Client: Which surface of the target does the binder cover?

Consultant: The target is a PemK/MazF family toxin from Eubacteriales, and the nanobody covers a patch of strands and neighboring loops. No binding was measured; the structures and outcomes all come from prediction.

Client: Here is the target: MELHRYDIIEAELAYGTGSIQKKRRPYIIVSNEKGTANASIITVMPLTHIIKKQHLPVHGCLQAESETGLSMYSMILGEQPQTICKEEVIKKLGNVSDKKQRNNVNKVCFNTFFFGENIDWEEVLA

And the starting nanobody: QVQLQESGGGLVQAGGSLRLSCTTSGLLSEYAVLSWFRQAPGEEREFVGAITLGTGHTDYADSVKGRFTISRDNAKNTFYLQMNSLKTEDTAVYYCAASEDDYPVTLDNLDYWGQGTQVTVSS

Modelled complex:
């Protein structure tokens, strides 16, 4: 299966402790394109249909469109990035192809690590 | 433990209207999503629309937006799919389905399915 950044995928992930059941749910791939294409491991963020605290910088919304394969208006949980093996991807639902929606994804990723941080970007990017 | 039963299917002429009903038994959480899917012969089931119980928010597939509407009655044990301006490509078996989880529904993550009701749109 060929995977790309901004892909909406379905996976059934193993998780922490307790009696929580594994369930198939949609995720968005947020690892960069080169890493996503070449590595065996990708980074994803889960999606929810529960639209709470959507104003938080680590949250971003995605439209239900044929290109994304999402049936429902969804929110990215940017505070919950997960590293998974590509073999854990059950199927590809679609891709976020719209530039505005891609920018929303990028804002979530940026804010997840940098919101409120005082970064010397000139030095970091030099 | 949740049981779903569809009714209201039948034969209708193109341009016409039909209302499907789905009766639910058992308790559903406020996070539950009630949805309609359809399956034409030789095709996969496809999403038609959904309503989230706690918020009343609805989502529709692009192919049916503006023509189909999901609603619930005041008793909250039945939800409906009002289908207007029907086309021959709307011919399918229609299923109601439910999930009680906080993640968006997919074809593969629905907890409960009805038996289906046939809708046939003639030209």
């Amino acid at each position: 299966m060929e995977l790309h950044r901004y892909d909406i995928i379905e996976a059934e992930l193993a998780y922490g402790t307790g009696s929580i059941q594994k369930k198939r749910r949609p995720y968005i791939i947020v690892s960069n394109e080169k890493g996503t294409a070449n590595a065996s491991i990708i980074t994803v963020m889960p999606l929810t249909h529960i639209i709470k605290k959507q104003h938080l910088p680590v949250h971003g919304c995605l439209q239900a469109e044929s290109e994304t394969g999402l049936s429902m208006y969804s929110m990215i949980l940017g505070e919950q990035p997960q590293t998974i093996c590509k073999e854990e991807v059950i199927k590809k639902l679609g891709n976020v192809s719209d530039k505005k929606q891609r920018n929303n994804v990028n804002k979530v990723c940026f804010n997840t690590f940098f919101f409120g941080e005082n970064i010397d970007w000139e030095e970091v990017l030099a | 433990q949740v049981q779903l039963q569809e009714s209201g299917g039948g034969l209708v002429q193109a341009g016409g209207s039909l209302r499907l009903s789905c009766t639910t038994s058992g308790l559903l959480s406020e996070y539950a999503v009630l949805s309609w899917f359809r399956q034409a012969p030789g095709e996969e089931r496809e999403f038609v629309g959904a309503i989230t119980l706690g918020t009343g928010h609805t989502d529709y597939a692009d192919s049916v937006k503006g023509r189909f509407t999901i609603s619930r009655d005041n008793a909250k044990n039945t939800f409906y799919l009002q289908m207007n301006s029907l086309k021959t490509e709307d011919t399918a078996v229609y299923y109601c389905a439910a999930s009680e989880d906080d993640y968006p529904v997919t074809l593969d993550n629905l907890d409960y399915w009805g038996q289906g009701t046939q809708v046939t749109v003639s030209s």

Where do they meet?

Consultant: Numbering sequentially along each chain, without an antibody scheme, the binder's CDR3 lies across target Glu10, Lys23 to Pro26 and Leu47 to Ile50. CDR1 reaches target His49, while CDR2 and framework Phe47 meet the target loop from Ser71 to Tyr73. Each design is compared with its parent, the best so far.

Client: What does p.Ala32Ser + p.His57Arg do?

Consultant: It ranks higher and becomes the parent. In CDR2, His57 only grazes target Tyr73, whereas the longer Arg57 lies against it. Position 32 in CDR1 has no stable target contact either way. The arginine offers the visible explanation, but the mutations are not separated.

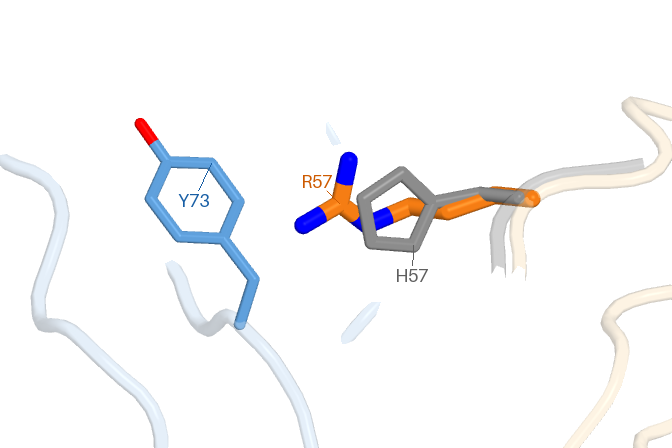
Close-up of p.His57Arg beside target Tyr73, with the old side chain gray, the new one orange and target residues blue. Only one of the repeated predictions is pictured each time, with dashes for its possible hydrogen bonds; the discussion ignores those that don't recur across predictions.

Client: And p.Thr52Asn + p.Gly54Tyr?

Consultant: That ranks far lower, with no reliable binding pose, so the parent stays. In the parent's CDR2, Thr52 brushes target His49 and Met72, and Gly54 makes no lasting contact. Changing threonine's shape or replacing flexible glycine might disturb the loop, but these sparse contacts don't explain the drop.

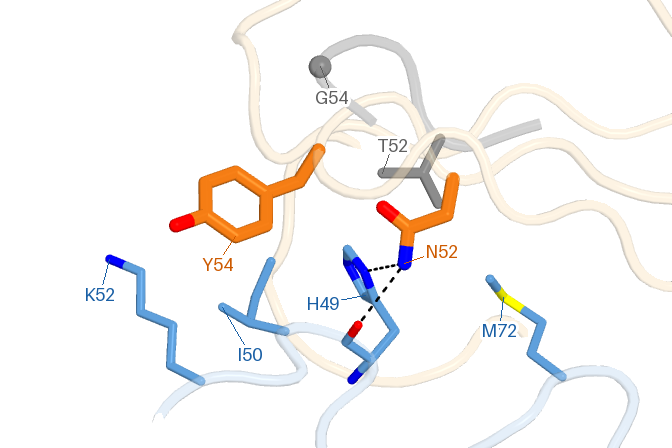
The mutations p.Thr52Asn + p.Gly54Tyr near target His49, Ile50, Lys52 and Met72.

Client: What about p.Asp59Ile + p.Tyr103Thr + p.Pro104Ile?

Consultant: It ranks much lower and cannot be placed confidently. The parent's Asp59, in CDR2, hydrogen-bonds to the backbone of target Tyr73, which an isoleucine side chain cannot do. In CDR3, Tyr103 rests on target Lys23 and Arg25, and Pro104 fits against Pro26, Leu47 and Thr48. Any of the changes could be responsible.

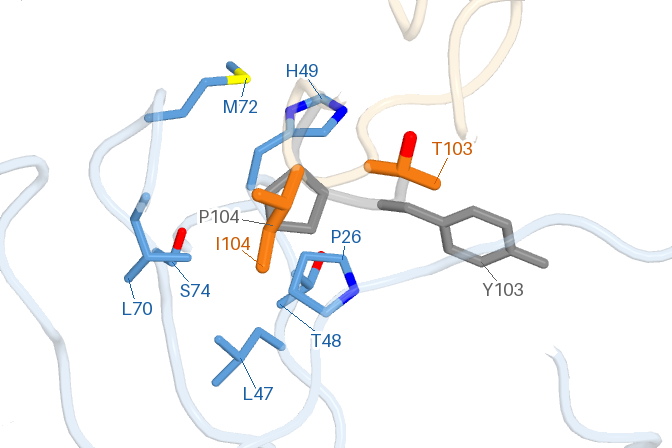
The mutations p.Tyr103Thr + p.Pro104Ile, overlaid on the earlier design's pose, near target Pro26, Leu47 and Thr48.

Client: How does p.Asp102Asn + p.Tyr103Asp fare?

Consultant: It ranks far lower, leaving the pose uncertain. The parent's Asp102 makes backbone hydrogen bonds with target Thr48 and His49. Asparagine could keep those in principle, so moving the negative charge or losing Tyr103's packing may matter more.

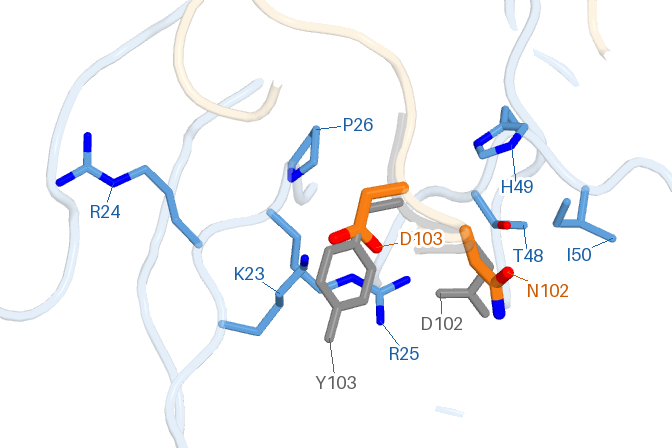
The mutations p.Asp102Asn + p.Tyr103Asp near target Lys23, Arg25, Thr48 and His49.

Client: And p.Gly54Tyr + p.Tyr103Ala + p.Asp108Gly?

Consultant: This design ranks far higher, and all three mutations carry forward. Tyr54 gains packing against target Lys52. Ala103 still touches target Arg25, and neighboring binder Asp102 gains a salt bridge to Arg25 and side-chain contact with Thr48, including a hydrogen bond. Perhaps removing the ring makes room.

In CDR3, Gly108 gives up salt bridges to target Arg24 and Lys91 but removes a negative charge beside Glu10, plausibly easing repulsion. No mutation earns the credit alone, though Tyr54's presence here casts suspicion on Asn52 in the earlier pair.

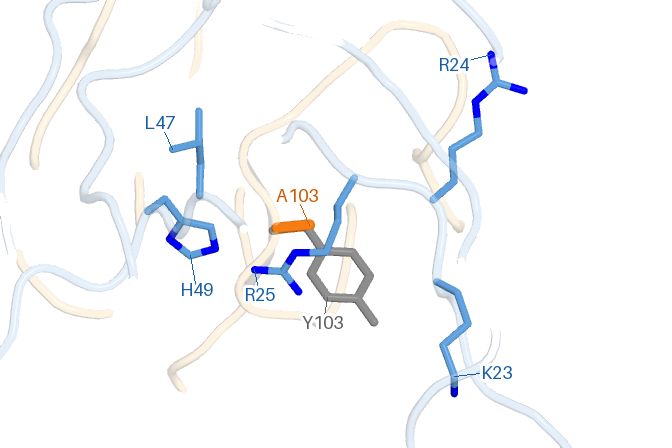
Close-up of p.Tyr103Ala near target Lys23, Arg24 and Arg25.

Client: What happens with p.Arg57Phe + p.Ala103Asp + p.Val105Asn?

Consultant: The design ranks much lower, without a dependable pose. In the parent, Arg57 leans on target Tyr73, Ala103 on Arg25, and CDR3's Val105 on Met72. Polar asparagine may suit that methionine poorly. Aspartate at 103 looks complementary to Arg25, yet both designs carrying it fall, albeit alongside other mutations.

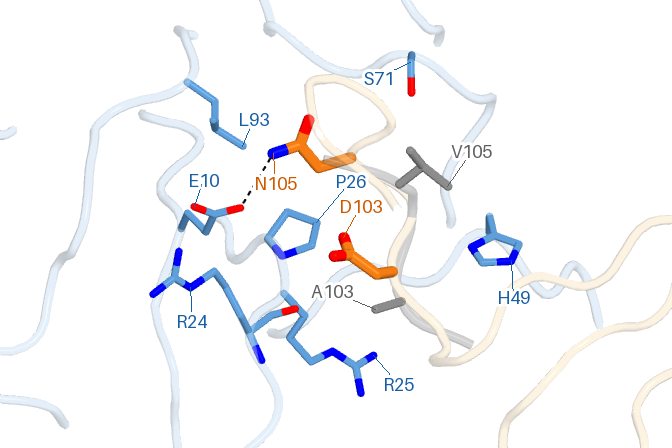
The mutations p.Ala103Asp + p.Val105Asn near target Arg25, Pro26 and Ser71.

Client: And p.Pro104Ile + p.Asp111Glu?

Consultant: It ranks far below the parent, and no convincing pose emerges. Binder Asp111 in CDR3 has no persistent target contact, while Pro104 nestles against target Pro26, Leu47, Thr48 and His49. The proline is the likelier loss: isoleucine is also hydrophobic but lacks the ring that restrains the backbone.

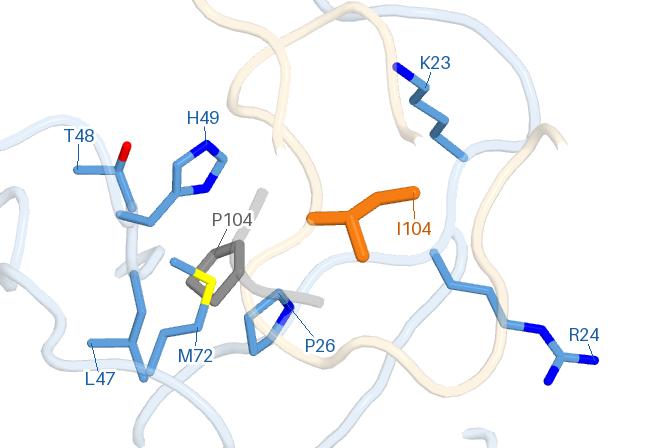
Close-up of p.Pro104Ile among target Pro26, Leu47, Thr48 and His49.

Client: What of p.Asp59Lys + p.Asn109Ile?

Consultant: This pair ranks far lower, with its placement unresolved. The parent's Asp59 touches target Ala64 and Met72 and bonds to the Tyr73 backbone, while Asn109 in CDR3 bonds to the Arg24 backbone. Lysine reverses the charge and isoleucine has no polar group, so both anchors may be lost.

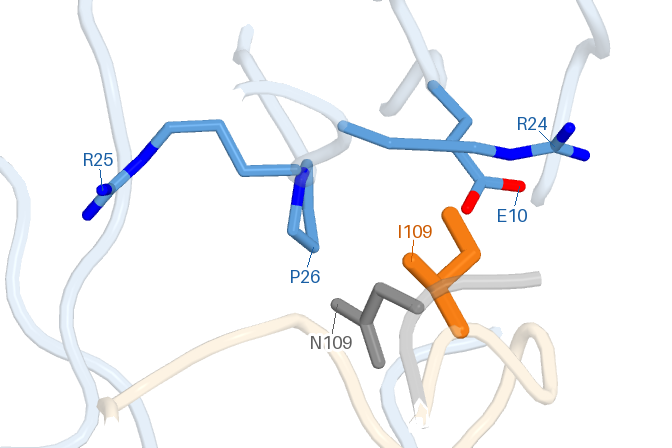
The mutation p.Asn109Ile, overlaid on the earlier design's pose, near target Arg24 and Arg25.

Client: How about p.Arg57Val + p.Asp59Trp + p.Val105Ala?

Consultant: It ranks much lower, although a pose is still predicted. Val57 no longer reaches target Tyr73. Trp59 lies against Met72 and Tyr73 but lacks aspartate's hydrogen bond. Ala105 keeps its backbone bond to target Ser71 and loses Met72. The large ring apparently cannot make up for these losses.

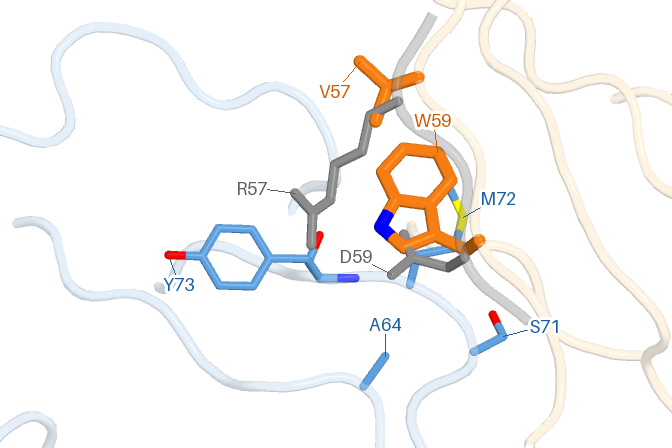
The mutations p.Arg57Val + p.Asp59Trp near target Ala64, Met72 and Tyr73.

Client: And p.Asn109Gln + p.Leu110Phe?

Consultant: That ranks far lower, with no trustworthy pose. Glutamine keeps Asn109's amide, but its extra carbon may misplace the bond to the backbone of target Arg24. Leu110 in CDR3 has no regular target contact, so phenylalanine might instead disturb the binder's own packing.

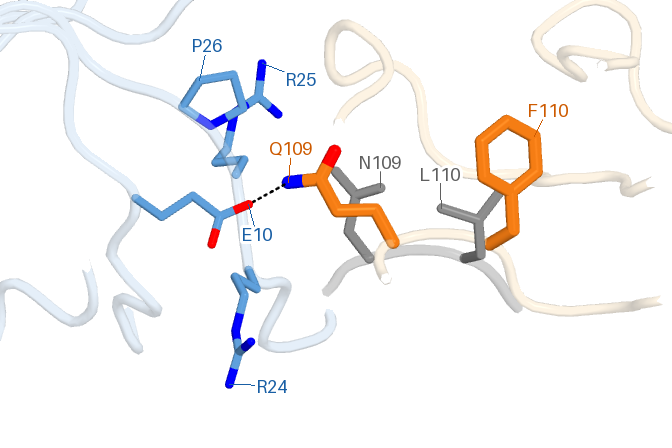
The mutations p.Asn109Gln + p.Leu110Phe near target Glu10, Arg24 and Pro26.

Client: What does p.Tyr54Lys + p.Pro104Tyr give?

Consultant: A design that ranks far lower and has no settled pose. Lysine puts a positive charge where Tyr54 lay against target Lys52. Tyrosine may also be too bulky for Pro104's place against target Pro26 and Leu47.

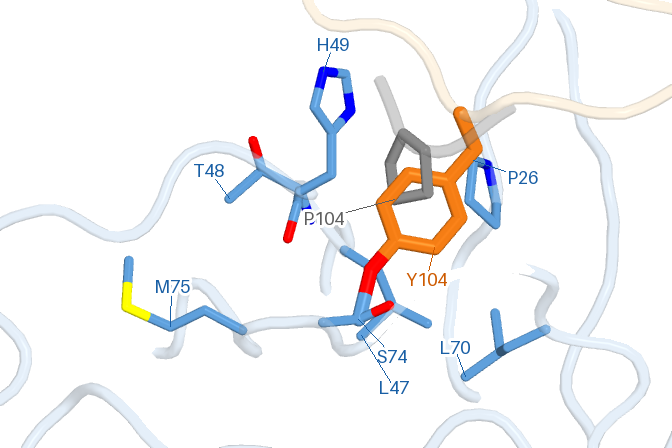
Close-up of p.Pro104Tyr near target Pro26, Leu47, Thr48 and His49.

Client: And p.Arg57His + p.Ala103Tyr?

Consultant: Restoring these starting residues ranks much lower. His57 again only skims target Tyr73. Tyr103 touches target Arg25, as alanine does, but binder Asp102 loses its Arg25 salt bridge and side-chain contacts with Thr48. That supports the idea that a small residue at 103 helps its neighbor, although position 57 changes too.

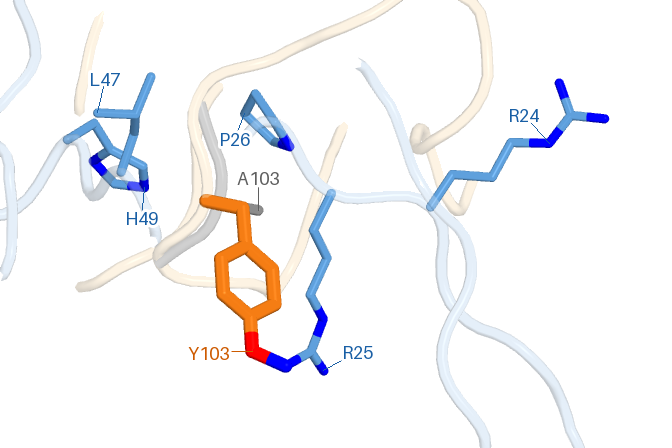
Close-up of p.Ala103Tyr near target Arg24, Arg25 and His49.

Client: What about p.Val33Ala + p.Leu110Val?

Consultant: It ranks higher and takes over as parent. In CDR1, Ala33 keeps valine's contact with target His49 but gives up Met72. Binder Ala50 now meets Met72, and Thr52 packs and hydrogen-bonds with His49, while Tyr31 loses its contacts with His49 and Ile50. The smaller side chain may let CDR2 settle closer. Position 110 still has no stable target contact, so its contribution is unclear.

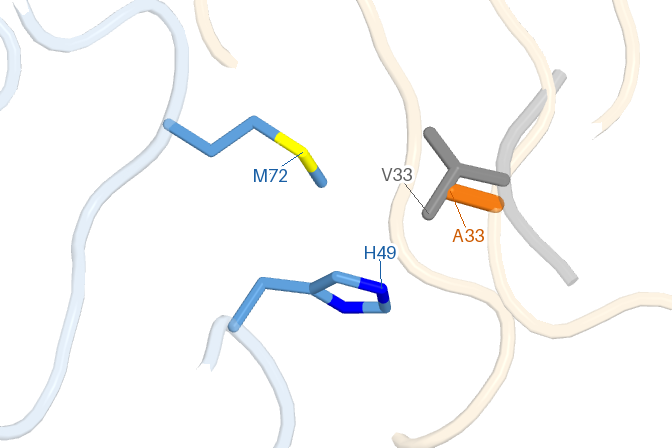
Close-up of p.Val33Ala beside target His49 and Met72.

Client: And p.Ser32Gly + p.Thr106His + p.Asn109Asp?

Consultant: The design ranks far lower and lacks a reliable pose. In this parent, Ser32 hydrogen-bonds to target His49, CDR3's Thr106 to Glu10, and Asn109 to the Arg24 backbone. Glycine removes a hydroxyl, histidine may crowd target Glu10 and Pro26, and aspartate adds negative charge near Glu10. Their effects cannot be separated.

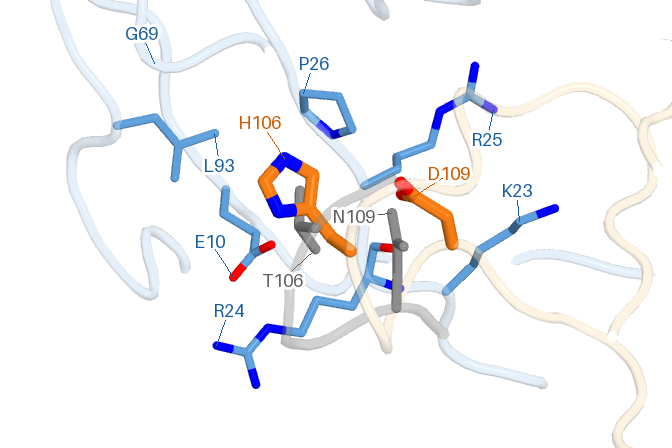
The mutations p.Thr106His + p.Asn109Asp near target Glu10, Arg24 and Pro26.

Client: How does p.Ala103Tyr + p.Val105Leu fare?

Consultant: It ranks much lower. Tyr103 adds a hydrogen bond to target Arg25, and Leu105 keeps valine's contacts with Ser71 and Met72. Binder Tyr31 regains His49 and Ile50, and Asp59 trades packing on Ala64 for Tyr73. However, Thr52 loses its bond to target His49 and Asp102 its packing on Thr48. The bulkier pair seems to shift the fit, though the contacts only partly explain so large a drop.

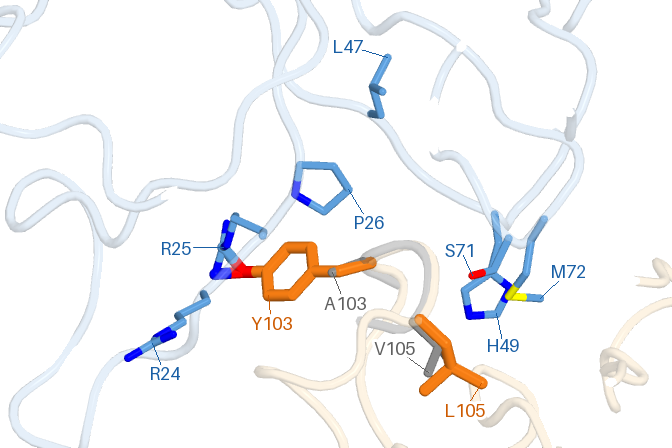
The mutations p.Ala103Tyr + p.Val105Leu near target Arg25, Ser71 and Met72.

Client: Which design is best overall?

Consultant: The one carrying p.Ala32Ser + p.Val33Ala + p.Gly54Tyr + p.His57Arg + p.Tyr103Ala + p.Asp108Gly + p.Leu110Val. It ranks far higher than the start, with a confidently predicted interface.

Its sequence is: QVQLQESGGGLVQAGGSLRLSCTTSGLLSEYSALSWFRQAPGEEREFVGAITLYTGRTDYADSVKGRFTISRDNAKNTFYLQMNSLKTEDTAVYYCAASEDDAPVTLGNVDYWGQGTQVTVSS

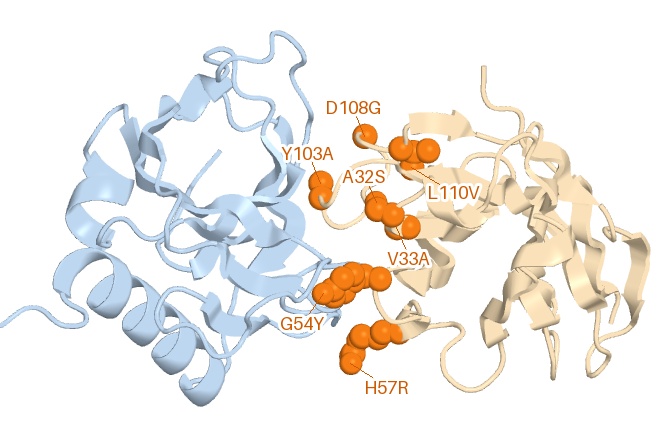
The final complex, with the target pale blue, the binder pale orange and side chains that differ from the start as orange spheres.

Client: So what does this target want from a binder?

Consultant: The predictions favor a compact CDR3. Asp102 pairs with target Arg25 and bonds to Thr48 and His49, with a small Ala103 beside it. Pro104 fits against target Pro26 and Leu47, and Val105 against Met72. Short polar Thr106 and Asn109 bond to target Glu10 and the Arg24 backbone, and Asp111 pairs with Lys23.

Around target His49, they favor small side chains: Ala33 and the hydroxyl-bearing Ser32 and Thr52. Larger ones suit the edges, with Tyr54 on target Ile50 and Lys52, and Arg57 on Tyr73, whose backbone bonds to binder Asp59.

They disfavor bulk at binder positions 103 to 106, replacing Asp59, Pro104 or Asn109, and probably negative charge beside target Glu10. Since every design combines mutations, each single preference remains an inference.